Q: The target is a DNA-binding XRE family transcriptional regulator from Anaeroplasma bactoclasticum: MRAGTISSIFIGQRIKDLRKNNNETIKDLSKVLNVSEATIYSWEAGQRIPRLELLVNICNKYHVSLDSFVFYEN

The starting minibinder has 73 residues: QKKRNKLYEEKAQSTINYIEKNFGVSPEIADLLRRFAYEEDEDEFKKLLAALMSGEAQEAFYAFITRLSRALQ

Predicted complex (target, then binder):
Amino acid sequence: MRAGTISSIFIGQRIKDLRKNNNETIKDLSKVLNVSEATIYSWEAGQRIPRLELLVNICNKYHVSLDSFVFYEN
Amino acid sequence: QKKRNKLYEEKAQSTINYIEKNFGVSPEIADLLRRFAYEEDEDEFKKLLAALMSGEAQEAFYAFITRLSRALQ
């Protein structure tokens, strides 16, 4: 198993998909994670990577495994 | 003032301790796990991840991620 190419764009797309699939706004997610809306925008735009603590919180919120962010694809 | 991460800090530390004891990792690998757990810089995060995904660290790193995620559910 390998991490593949970890990129801020891949992680951001995954976060955006999870949020939209749960019919949540950026404001909704910002309140849950206690970060600014600008921070979430920066993640979803692929400009920044959330630190591990926040990645874990996102995974637990949406009931996905953390390894789907760290270890992706074949 | 960043009290939001108390549970994370406790679980990350206990998970790293577990990995050190049960996977016999070198002090260098244990340090990589500690740095990775708290790194906020994207370039450093990517470097740490690449180091943990290579060679001797990989099995311990998978165990760390899996156990940490479970501990925080």

Where does it sit?

A: On a target surface combining hydrophobic I6, I49, L52, V56, L66 and F71 with charged R48, R51, E53 and D67. All structures and binding outcomes here are computed, not measured.

Q: Each design edits the template, the best binder so far. Binder L72, in helix 4, rests against target V56. True or false: L72->A would favor binding.

A: False; predicted binding falls sharply. No reliable pose emerges, but alanine is probably too short to cover V56.

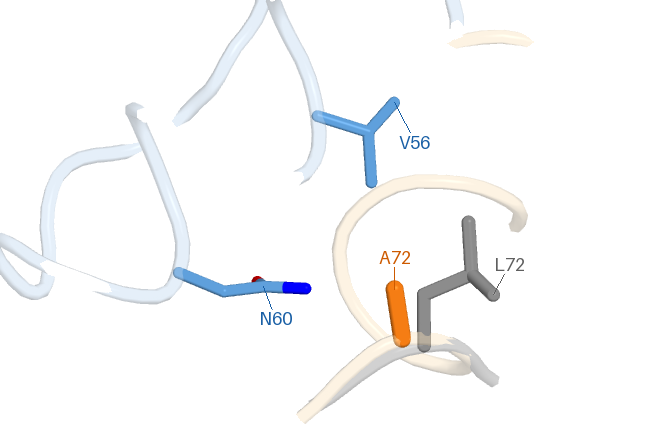
L72->A near target V56 and N60, with the old side chain gray, the new one orange and target residues blue. Here and below, any dashes link polar atoms that lie close in one sampled model; the description keeps to bonds found in a majority of the models.

Q: Binder Y62, in helix 4, lies against target F71. Does Y62->I improve binding?

A: No, it is predicted to bind far worse. The pose is uncertain; branched isoleucine may be a poor substitute for ring-against-ring packing.

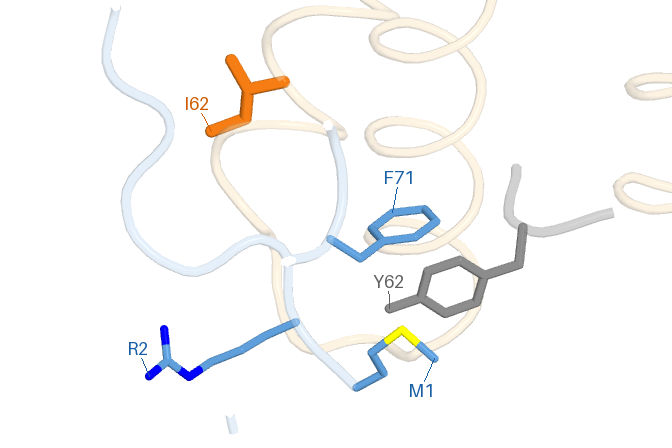
Y62->I, overlaid on the earlier pose, with target M1, R2 and F71.

Q: Binder M53, in helix 3, also touches target F71. With only M53->Q, would binding stay the same?

A: No, predicted binding rises greatly, and this becomes the template. Glutamine touches target I6 and hydrogen-bonds to its backbone, while binder S69 gains hydrogen bonds to target D67. The amide likely satisfies an exposed backbone group as methionine cannot.

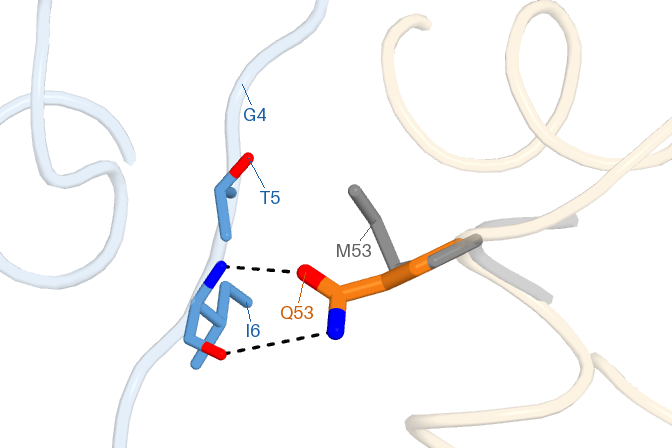
M53->Q in the new pose, with target G4, T5 and I6.

Q: Binder L49, in helix 3, contacts target I6. True or false: L49->R would favor binding.

A: False; modelled binding is much weaker. Arginine keeps that contact and hydrogen-bonds to the I6 backbone, but binder F45 loses target P50 and R51. Placing a charge against a hydrophobic patch may cost more than the bond repays.

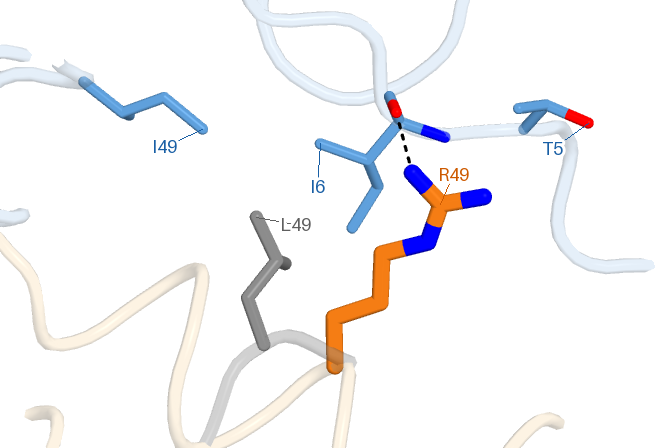
L49->R with target T5, I6 and I49.

Q: Binder E40, in a loop, touches target R51. Does E40->R help?

A: No, predicted binding drops. Arginine only grazes R51, and binder F36 and Q53 lose target L52 and I6, respectively. Repulsion between positive charges is a plausible cause.

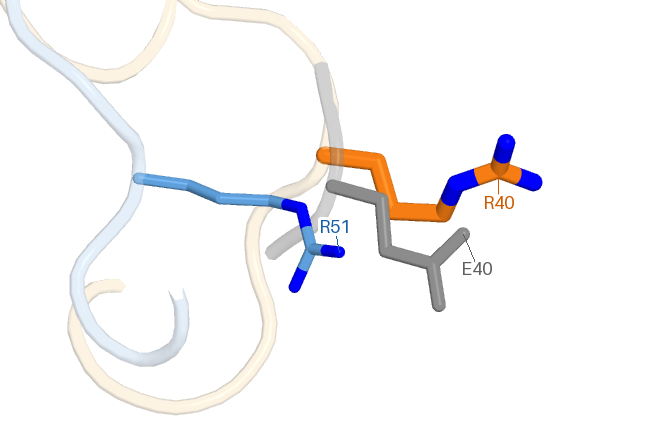
E40->R with target R51.

Q: Binder F45, in helix 3, covers target I49, P50, R51 and L52. Would F45->S leave binding unchanged?

A: No, predicted binding increases, making this the template. Serine touches just R51, binder E40 leaves that residue, and binder D43 gains a salt bridge to target R48. A smaller side chain may let this polar edge settle better.

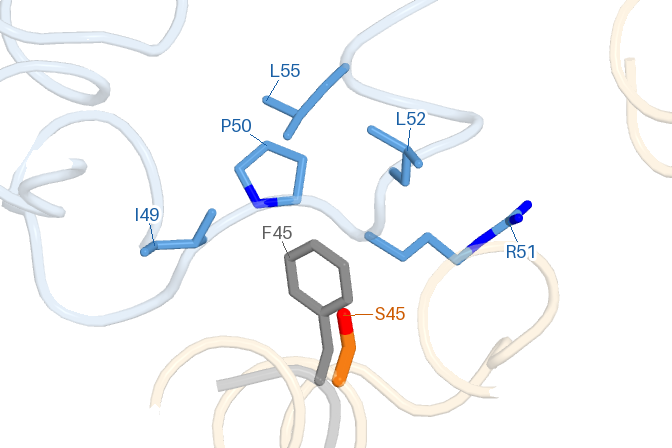
F45->S with target I49, P50, R51, L52 and L55.

Q: Binder Q58, in helix 4, has no consistent target contact. True or false: Q58->K would favor binding.

A: False; it is predicted to disfavor binding. Lysine merely brushes target T5, and the contacts do not explain the loss.

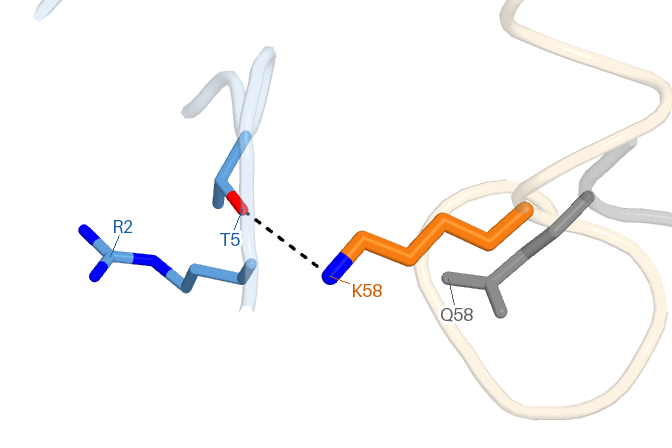
Q58->K with target R2 and T5.

Q: Binder F36, in helix 2, leans on target L52. Does F36->Y make it bind better?

A: No, computed binding is far worse. The ring still meets L52, but binder Q53 and S69 lose their hydrogen bonds to the backbones of target I6 and D67. Accommodating the hydroxyl may disturb the wider fit.

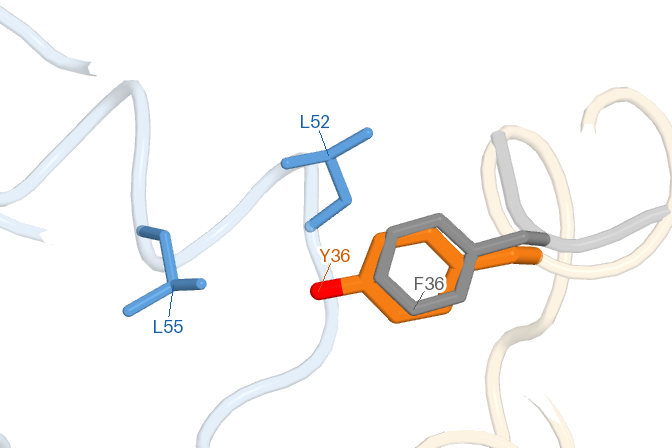
F36->Y with target L52 and L55.

Q: Binder R4, in a loop, makes no lasting target contact. If R4->V were the only difference, would binding stay the same?

A: No, predicted binding decreases steeply. Valine makes no lasting contact either, yet the pose shifts and binder Y8 loses target L52, E53 and V56. That loss may outweigh gains elsewhere, though why the binder moves is unclear.

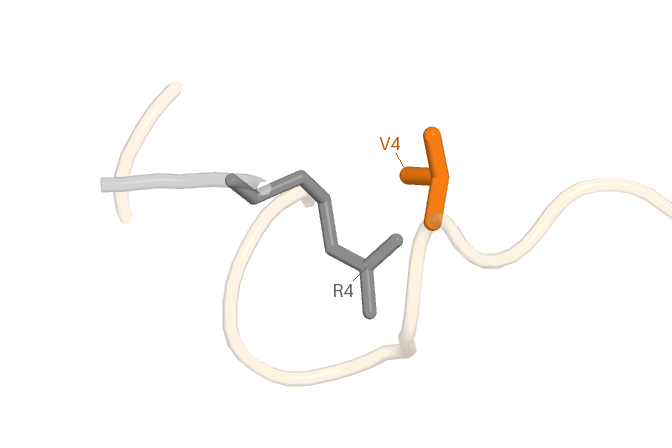
R4->V in the new pose, with no target residue close enough to draw.

Q: Binder Y8, in helix 1, spans target L52, E53 and V56. True or false: Y8->F would favor binding.

A: False; modelled binding weakens. Phenylalanine keeps those contacts, but binder E42 loses its salt bridge to target R48, and binder S45 leaves target R51. Tyrosine's hydroxyl may better suit this partly charged border.

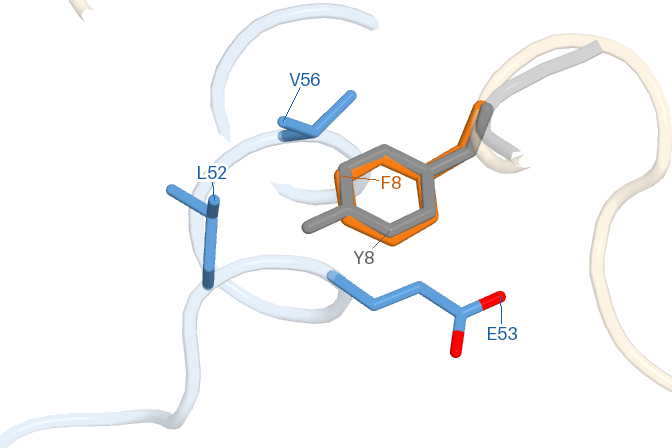
Y8->F with target L52, E53 and V56.

Q: Binder T66, in helix 4, touches target D67. Does T66->K improve binding?

A: No, it is expected to bind much worse. Lysine forms a salt bridge with D67, but the binder shifts and its Y8 loses target L52, E53 and V56. The charge pair seemingly comes at the expense of more valuable packing.

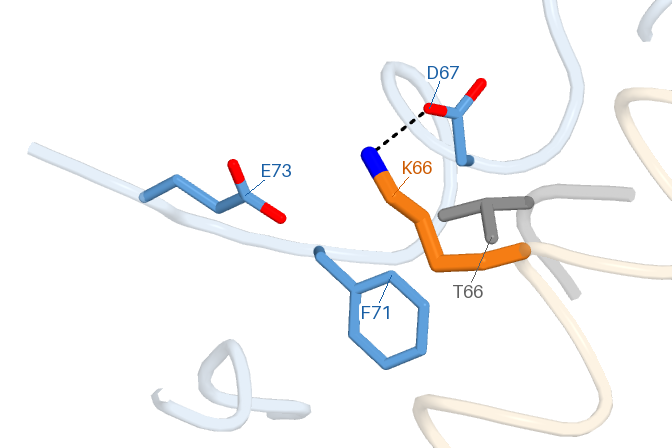
T66->K with target D67, F71 and E73.

Q: Binder S14, in helix 1, has no stable target contact. Would binding be the same with S14->G?

A: No, predicted binding falls a long way. Glycine has no stable contact either; binder E40 replaces S45 against target R51. The contacts explain little, but flexible glycine may destabilize the helix.

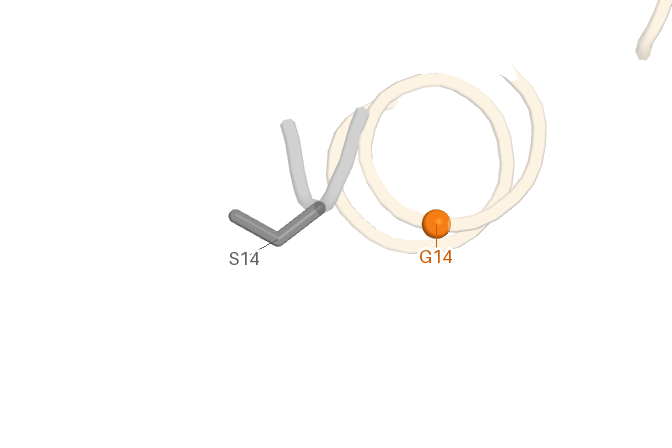
S14->G in the new pose, with no target residue near enough to show.

Q: Binder A37, in helix 2, grazes target L52. True or false: A37->G would favor binding.

A: False; the prediction strongly disfavors it. There is no dependable pose to inspect. Alanine favors helices far more than glycine does, so the fold may loosen.

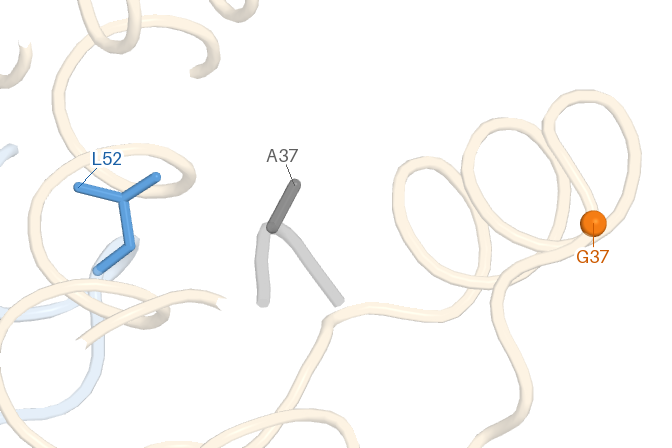
A37->G, overlaid on the earlier pose, with target L52.

Q: Binder Q53 touches target I6 and hydrogen-bonds to its backbone. Does Q53->E strengthen binding?

A: No, predicted binding is far weaker. Glutamate hardly reaches I6, and both the hydrogen bond and binder E42's salt bridge to target R48 disappear. Though similar in shape, glutamate is charged and lacks the amide's hydrogen-bond donor, which probably matters here.

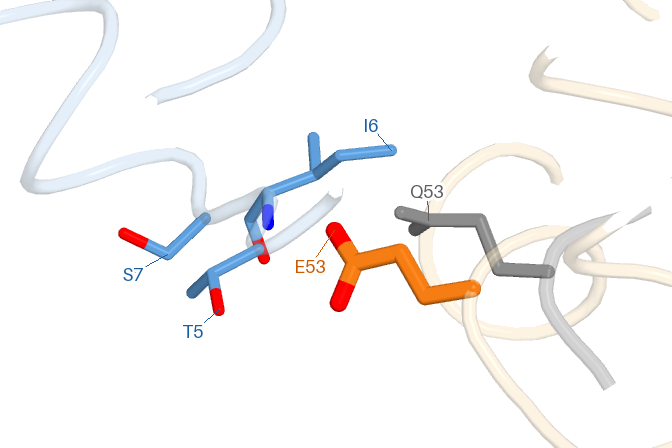
Q53->E with target T5, I6 and S7.

Q: At that same contact with target I6, would Q53->V leave binding unchanged?

A: No, computed binding decreases. Valine only skims target A3 and G4, and binder F61 loses target I6 too. Like methionine and glutamate, it misses the backbone hydrogen bond that seems to set glutamine apart.

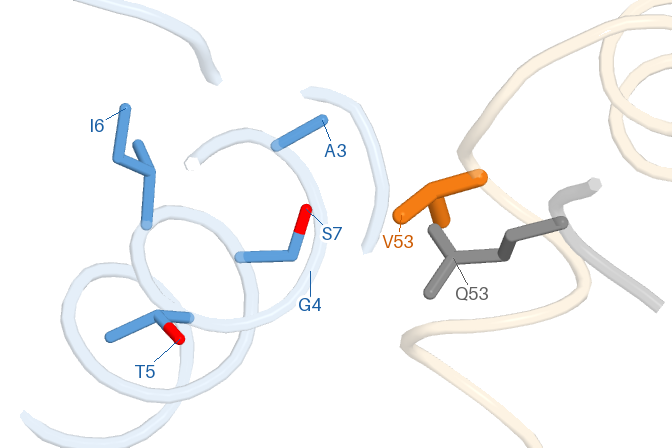
Q53->V with target A3, G4, T5, I6 and S7.

Q: Binder S45 touches target R51. True or false: S45->E would favor binding.

A: False; predicted binding declines. Glutamate forms a salt bridge to target R48 and a hydrogen bond to target I49's backbone. However, binder D43 loses its own bridge to R48, and binder E42 its hydrogen bond to target W43. The longer side chain may displace its neighbors' interactions.

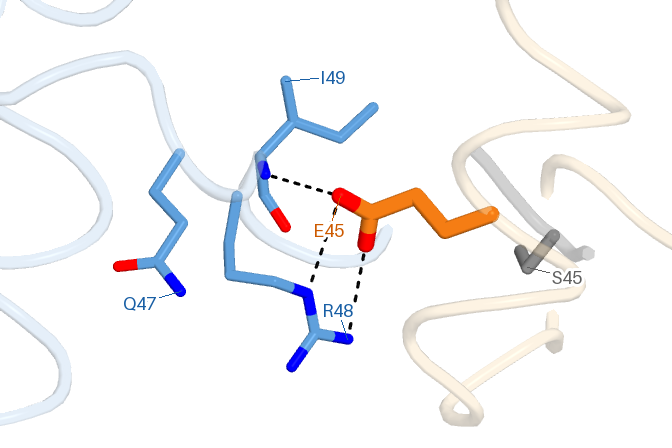
S45->E in the new pose, with target Q47, R48 and I49.

Q: Which design is best overall?

A: M53->Q + F45->S, predicted to bind far better than the start, with a confidently modelled interface: QKKRNKLYEEKAQSTINYIEKNFGVSPEIADLLRRFAYEEDEDESKKLLAALQSGEAQEAFYAFITRLSRALQ

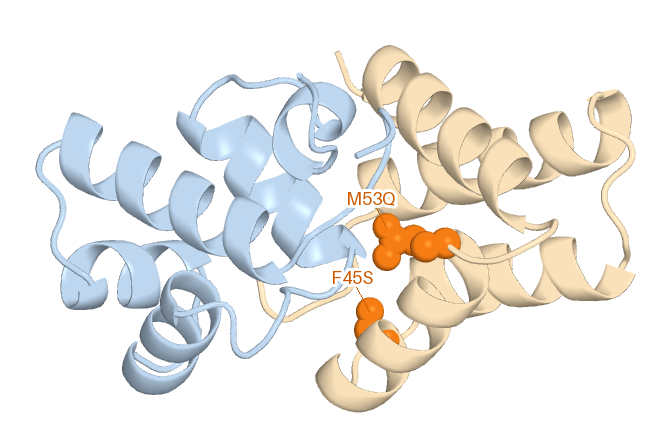
The final complex, with the target pale blue, the binder pale orange and binder S45 and Q53 as orange spheres.

Q: What does this target want from a binder?

A: The predictions favor broad hydrophobic cover: binder Y8, F36 and F64 on target L52; binder L72 on target V56; binder L49 and F61 on target I6; and binder F61, Y62 and I65 around target F71. Even swapping tyrosine and phenylalanine at binder 8 or 36 is disfavored.

Around that packing, they favor precisely placed polar groups: glutamine at binder 53 for target I6's backbone, binder S69 for target D67, and a small serine at binder 45 beside acidic E42 and D43, which pair with target R48.

They argue against glycine at binder helix positions 14 and 37, valine at 4, and positive charges at 40, 49, 58 and 66. A new salt bridge or hydrogen bond can accompany weaker predicted binding, so it needs weighing against what the rest of the interface loses.